Scientist: The target is a DUF6916 domain-containing protein from Rhodospirillales.

Target sequence: MIVHGVDLSKLPLLTVEQFEHAVGRTFLLETVPEPVAVRLDSVRRFPKLSVSLREPFTAFFSSASDVQLLEGLYKATLDGDTTLELYLIPIVAPPGRRCYQAVYN

Starting nanobody, numbered sequentially along the chain: QVQLQESGGGLVQPGGSLRLSCAASGTTIRFNSLGWYRQAPGKERELVASILRSGTTYYAESVEGRFTISRDNVKNTLYLQMNSLKPEDTAMYYCRDYTSDSWGQGTQVTVSS

A model of the two together, with the target as the first chain:
Amino acid sequence: MIVHGVDLSKLPLLTVEQFEHAVGRTFLLETVPEPVAVRLDSVRRFPKLSVSLREPFTAFFSSASDVQLLEGLYKATLDGDTTLELYLIPIVAPPGRRCYQAVYN
Amino acid sequence: QVQLQESGGGLVQPGGSLRLSCAASGTTIRFNSLGWYRQAPGKERELVASILRSGTTYYAESVEGRFTISRDNVKNTLYLQMNSLKPEDTAMYYCRDYTSDSWGQGTQVTVSS
């Protein structure tokens, strides 16, 4: 029985907790000529600074696609349902993989 | 389970028109990104057109201005309107649902004088 009667997997991704619940899921980025799929691999939390409004966190993504995404803002869909915007920054990755981070301060 | 079924292919003369259909089941295409691909004998499969969830479309240079991708959310069907057909458009045409990473079986288009 869900204690609050709310299925968190259906809510928009706005908080670190919501991103953590989406670990292992695939986001489809609206790119041309064709969409690129990225998987949310992990979320890392950082200590809150005294002037911060929230606890900072970073979401880490990977793609099997051989297309290298540029740094930028992407419209994304989670499981064909939830839409959001992701600002993705390419990061160092092993050969044959493409990795990115989204930073939330 | 997502299933995609193409139809509407056939034999047509150069300059003619065809409309391909891709009927979807097991998903609601209103919220999906979709595409049409084609493969001619001895060639690699190539993207022809795509339509994103937002409605943004892309066309390969070789078909721009002649082909139109669209969807009918009521019939849950993806379309490719092909006008001013050329012999080099001859290929097996496939629809793809990027959201589920599903492919149809294909429909043959043959443009021959």

Colleague: All the structures and binding effects we discuss are computed predictions, not experimental measurements.

Scientist: What does L52→D + S54→R + R96→S + T99→H do to the nanobody?

Colleague: It scores below the starting design, with no reliable placement on the target. Originally, binder L52 rests against target E30 and P35, S54 hydrogen-bonds to E30, and R96 forms a salt bridge with target E34. T99 only grazes the surface. Putting an acid near E30 while removing the positive partner of E34 is plausibly costly, though the effects can't be separated.

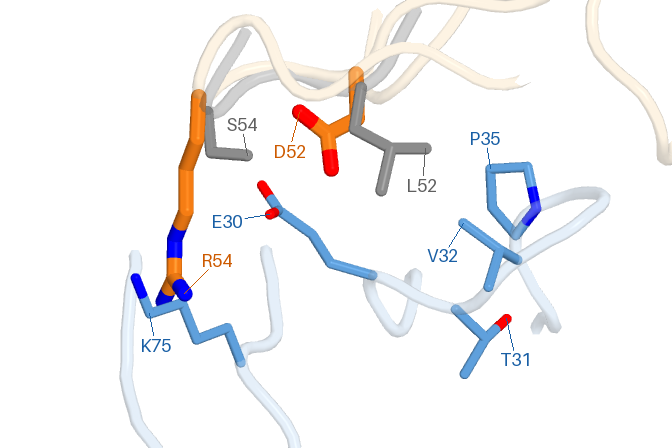
L52→D and S54→R near target E30, P35 and K75, with old side chains gray, new ones orange and target residues blue. Each close-up shows one of several predicted models, with close polar atoms joined by dashes; the description keeps to bonds found in a majority of the models.

Scientist: And S54→R + Y58→F + T99→V + S100→T?

Colleague: That also ranks lower than the start, and its binding position is uncertain. Arginine might seem suited to target E30, but the small serine already hydrogen-bonds there, and target K75 is a nearby positive charge. Binder Y58, which lies against target V32 and P33, also loses its hydroxyl. The CDR3 residues 99 and 100 had little contact to lose.

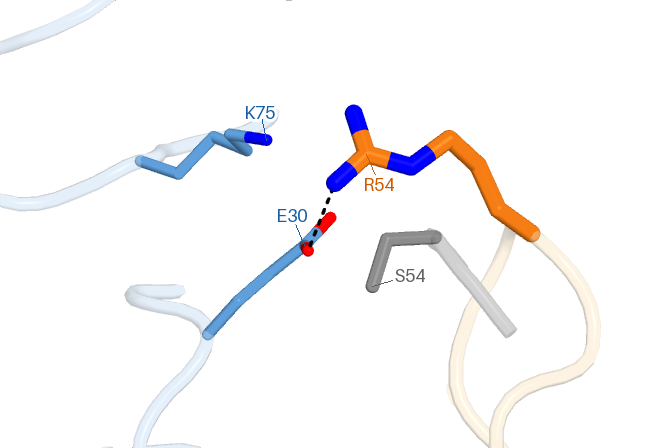
S54→R beside target E30 and K75.

Scientist: What about F31→S + R53→G?

Colleague: The calculation favors it, so it becomes the working design. In CDR2, R53 leaned on target T77 and T83. Glycine gives that up but makes a backbone hydrogen bond to target E30, and framework L47 gains contact with target E34. Glycine's flexibility may let the loop settle closer. CDR1 position 31 only brushes target G80 before and after, although its share of the gain is unknown.

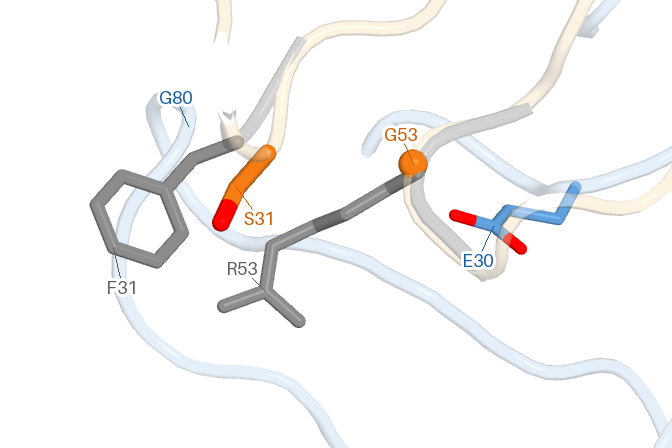
R53→G and F31→S with target E30 and G80.

Scientist: On that background, how does L52→M + G53→Y + S54→K + Y98→M fare?

Colleague: It scores far below the working design, and no dependable complex emerges. Binder residues 52 to 54 all met target E30, while Y98 in CDR3 covered target L28, E34 and P35. Longer or bulkier side chains may crowd that CDR2 turn, and methionine lacks tyrosine's broad, flat face.

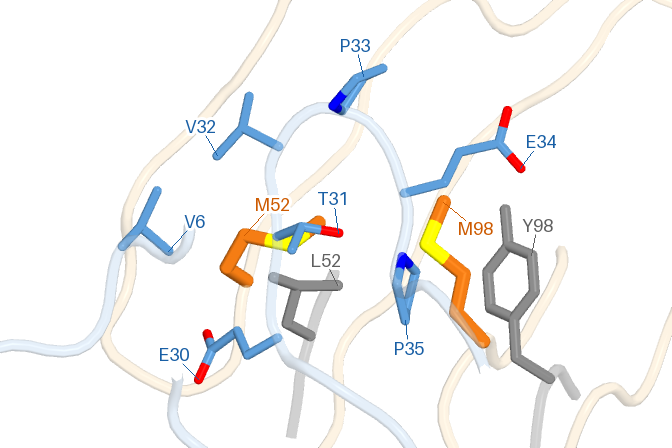
L52→M and Y98→M around target E30, P33, E34 and P35.

Scientist: Suppose we take S31→N + S33→L + S54→R + Y58→F.

Colleague: That is expected to hurt badly, and the nanobody's placement is unresolved. Binder S33 sat at the edge of contact with target L28, E30 and P35, where leucine may not fit. The serine hydroxyl facing E30 from position 54 disappears too. Mutants with arginine there keep ranking lower, but always alongside other substitutions.

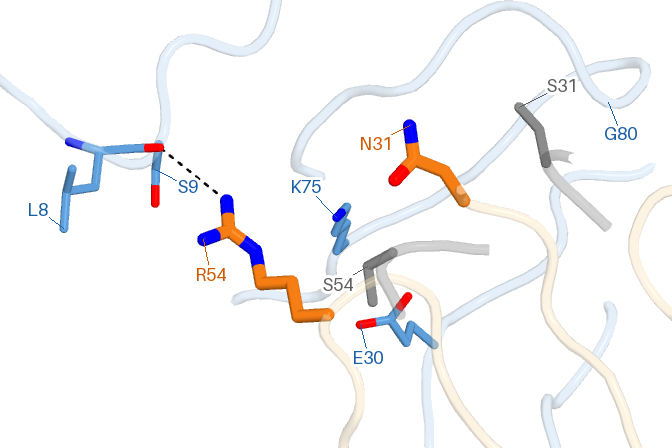
S54→R and S31→N with target E30, K75 and G80.

Scientist: What happens with T28→I + I29→V + S31→L + T99→L?

Colleague: The modelled interaction gets much stronger, and this is the new working design. Where S31 hardly reached the target, L31 nestles against T77, G80, D81 and T82, with a backbone-to-backbone hydrogen bond to G80. Binder V29 now meets G80 as well, and L99 in CDR3 lies against target T26, L28 and D79. Binder I28 makes no lasting contact.

The unchanged binder R30 joins in, hydrogen-bonding to the backbones of G80 and D81 and forming a salt bridge with D81. Some contacts go: binder L47 and Y98 no longer rest on target E34, and S50 loses its bond to the target P33 backbone. The leucines probably cover nonpolar surface that serine and threonine could not, but the credit belongs to the whole set.

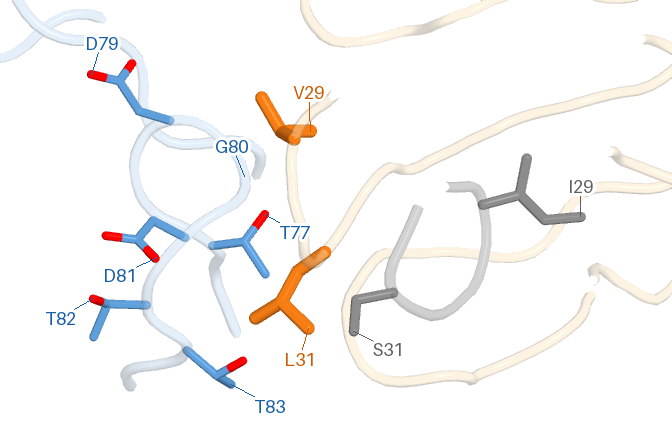
S31→L and I29→V against target T77, G80, D81 and T82.

Scientist: How about S33→N + R96→D?

Colleague: It is strongly disfavored by the calculation, which finds no convincing arrangement. Binder R96 paired with target E34, so aspartate would turn an attraction into a repulsion. Asparagine also enlarges binder position 33, beside target L28 and T77, and may contribute.

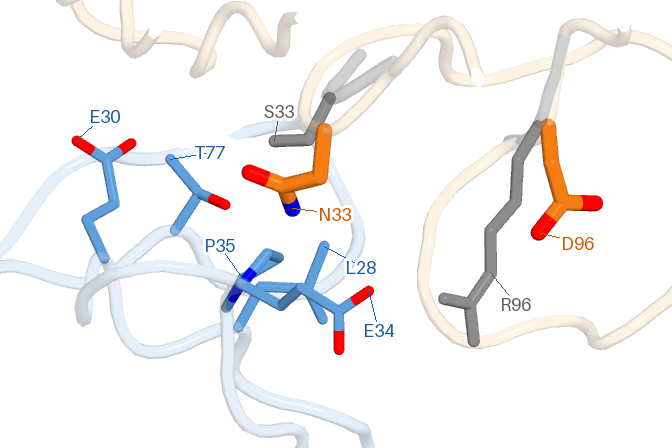
S33→N and R96→D with target L28, E34 and T77.

Scientist: Then S54→T + Y58→L?

Colleague: This mutant ranks much lower, without a trustworthy binding position. Threonine keeps a hydroxyl, but its extra methyl could disturb the hydrogen bonding of binder residue 54 to target E30. Y58 only skims target V32 in the working design, so its contacts say little about the cost of losing the ring.

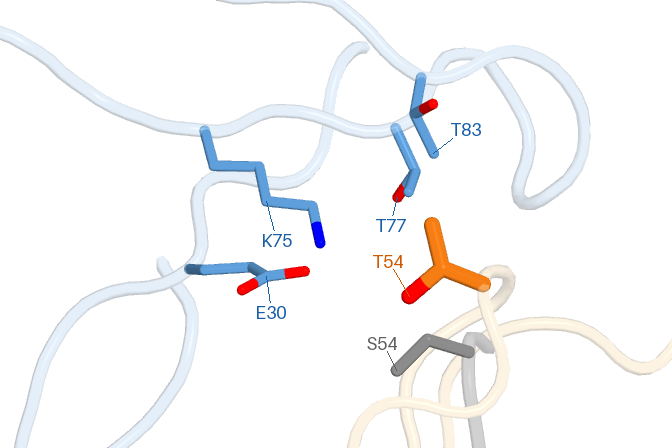
S54→T near target E30, K75, T77 and T83.

Scientist: Where does V29→Q + L99→H land?

Colleague: Far below the working design. Binder V29 sat against target G80, whereas glutamine merely brushes D79. H99 hydrogen-bonds to the backbones of target D79 and G80 but lacks leucine's contact with T26 and L28. Meanwhile, binder R30 and L31 lose their bonds to the target backbone. The new polar contacts apparently don't repay the lost packing and the loosened CDR1.

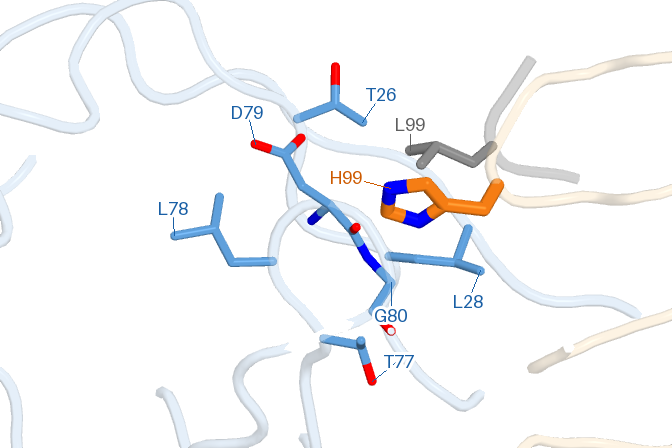
L99→H among target T26, L28, D79 and G80.

Scientist: What do the predictions say about L52→Y + Y98→P?

Colleague: The modelled interaction gets much weaker, and the docking is unclear. Both binder residues flanked target P35, with L52 also against E30 and Y98 against L28. Tyrosine may be too large at 52, while proline at 98 removes the aromatic ring and constrains the CDR3 backbone.

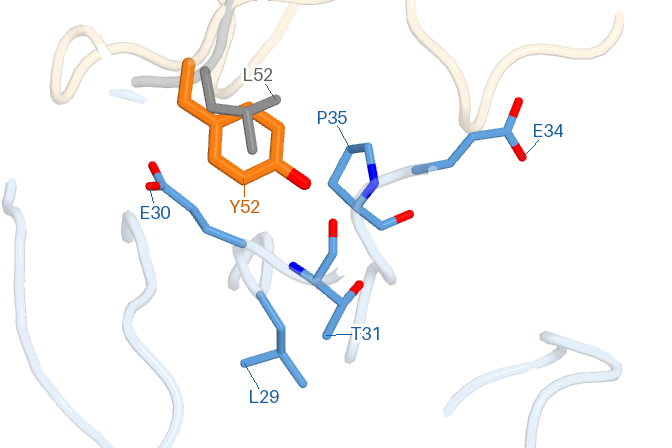
L52→Y near target E30, E34 and P35.

Scientist: And S33→G alone?

Colleague: It is expected to hurt a great deal. Binder S33 only grazed target L28 and T77, and glycine still grazes L28. The larger changes are nearby: binder N32 now presses on target L28, T77 and G80, while V29 leaves G80 and R30 loses its backbone bonds to G80 and D81. That suggests serine helps hold CDR1 in shape despite its slight contact.

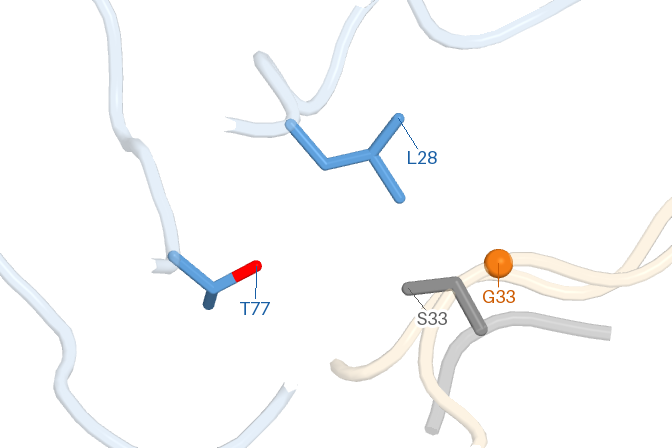
S33→G with target L28 and T77.

Scientist: What about its neighbor, N32→L?

Colleague: That scores above the working design and takes its place. Neither asparagine nor leucine at this CDR1 position has a lasting contact with the target. The gain appears in CDR2, where binder T56 hydrogen-bonds to target E30. An indirect effect on loop shape is possible, but the contacts don't reveal how.

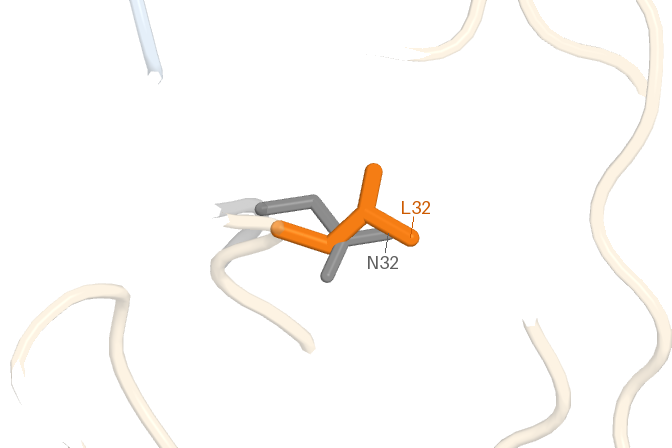
N32→L, with no target residue close enough to be drawn.

Scientist: With L32 in place, how does R30→H + S33→V do?

Colleague: The calculation heavily disfavors it. Binder R30 held target G80 and D81 through hydrogen bonds and the D81 salt bridge. Histidine, shorter and mostly uncharged, hardly reaches either. V33 gains packing on target L28, but binder V29 loses G80 and T56 loses E30. Either substitution could be unsettling CDR1.

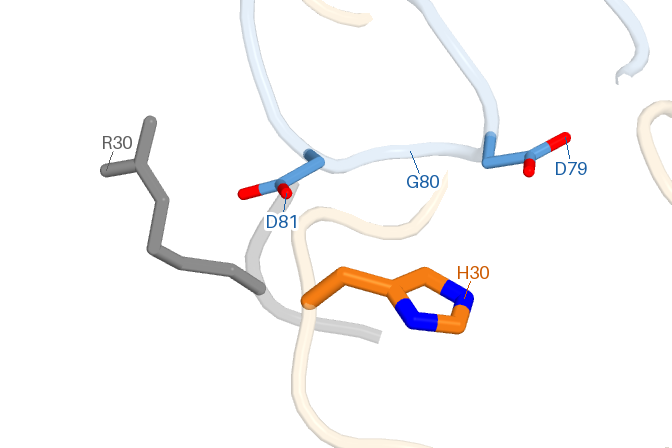
R30→H beside target D79, G80 and D81.

Scientist: And V29→I + L99→T?

Colleague: It ranks far lower. Restoring the original isoleucine at binder position 29 loses the contact with target G80. L99 spanned target T26 and D79, while the shorter threonine keeps only D79. Binder R30 also loses its bond to the D81 backbone, and T56 its bond to E30. Side-chain size seems to matter at this edge, though either position could be responsible.

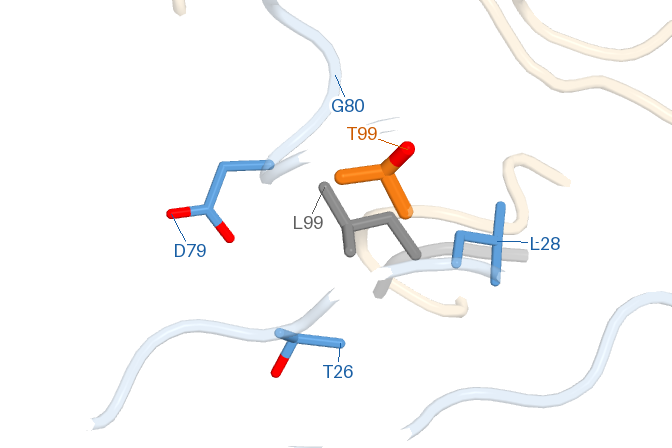
L99→T with target T26, L28, D79 and G80.

Scientist: What comes of S33→V + Y58→V?

Colleague: A much weaker modelled interaction. V33 again settles against target L28, but binder R30 loses its backbone bonds to G80 and D81, and L31 leaves T77. Binder Y58 rests on target P33 in the working design, whereas valine only skims V32 and P33. Aromatic rings pack well against proline, so that loss may add to the disturbance of CDR1.

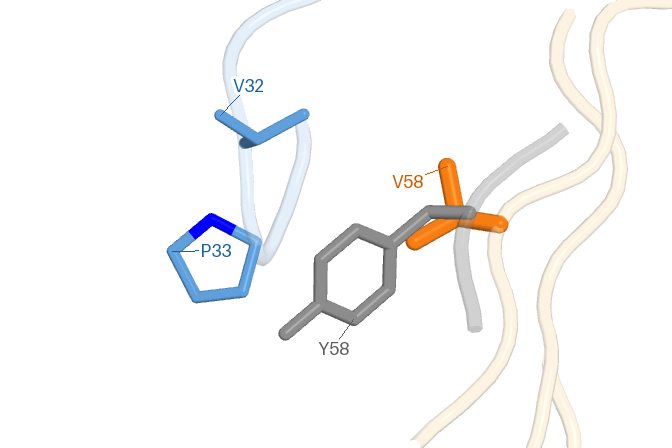
Y58→V facing target V32 and P33.

Scientist: How does R30→S + L31→E + S50→M + S54→R compare?

Colleague: It scores well below the working design, by a wide margin, and binds in a different modelled position. Binder S30 has no lasting contact, and E31 brushes target G24 and R25 instead of lying against T77 and G80 to T82. M50 reaches target L28, where serine only grazed P33. R54 trades target E30 and K75 for D79 and the like-charged R25. Removing the CDR1 and CDR2 anchors together probably lets the nanobody shift.

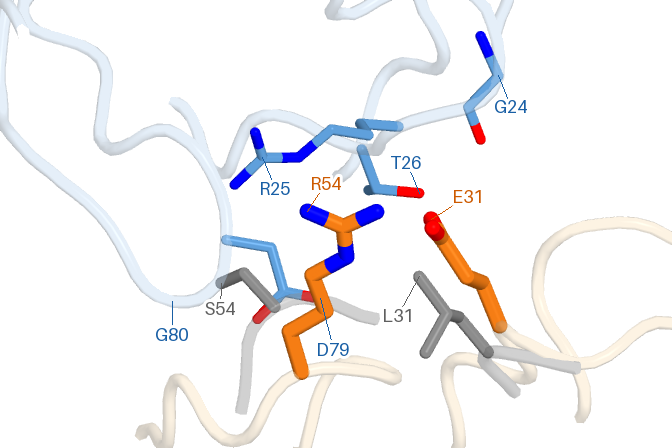
S54→R and L31→E with target G24, R25 and D79.

Scientist: What about L31→I + S50→Q + R96→Y + L99→I?

Colleague: That is expected to hurt severely, and no credible complex is found. Tyrosine can't reproduce the salt bridge from binder R96 to target E34, and glutamine adds bulk near target P33. Isoleucine branches closer to the backbone than leucine, so it may fit less well against the target's G80 loop at 31, or T26 and D79 at 99. None of these is isolated.

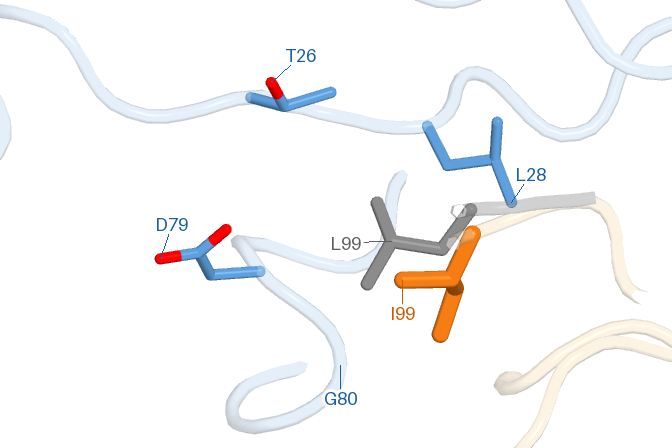
L99→I near target T26, L28, D79 and G80.

Scientist: Which design comes out best overall?

Colleague: The working design that gained L32. Relative to the start, it carries T28→I + I29→V + F31→L + N32→L + R53→G + T99→L. It ranks far higher, with a confidently predicted interface.

Final sequence: QVQLQESGGGLVQPGGSLRLSCAASGTIVRLLSLGWYRQAPGKERELVASILGSGTTYYAESVEGRFTISRDNVKNTLYLQMNSLKPEDTAMYYCRDYLSDSWGQGTQVTVSS

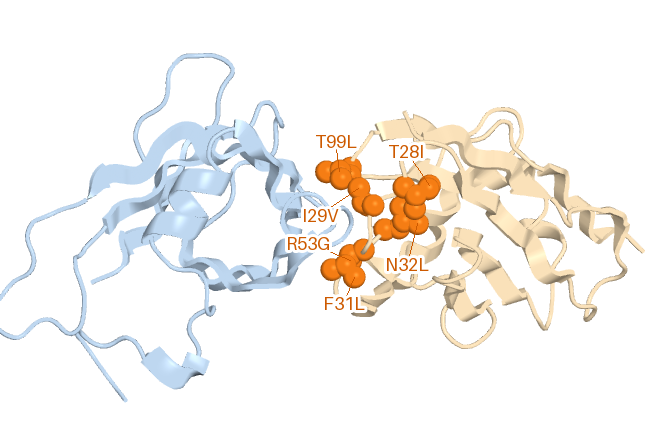
The whole final complex, with the target pale blue, the binder pale orange and side chains that differ from the start as orange spheres.

Scientist: So what does this target want from a binder?

Colleague: The predictions favor gripping both of its acidic loops. At target D79 to D81, they favor a compact valine at binder 29, arginine at 30 to pair with D81, and leucine at 31, with the CDR1 backbone hydrogen-bonding to G80. Leucine at 99 covers the neighboring T26 and D79.

On the other loop, target E30 takes hydrogen bonds from the small binder residues G53, S54 and T56, while E34 pairs with R96 and framework Y37. Binder L47 and Y58 cover target P33, L52 and Y98 flank P35, and Y98 also reaches L28. Behind these contacts, the calculation prefers serine at binder 33 and leucine over asparagine at 32.

It disfavors glycine at 33 and, in combinations, larger residues at 33 or 52 to 54, polar replacements for L99, and loss of R30 or R96. An added contact is not expected to help if it costs CDR1 its hold on the target backbone.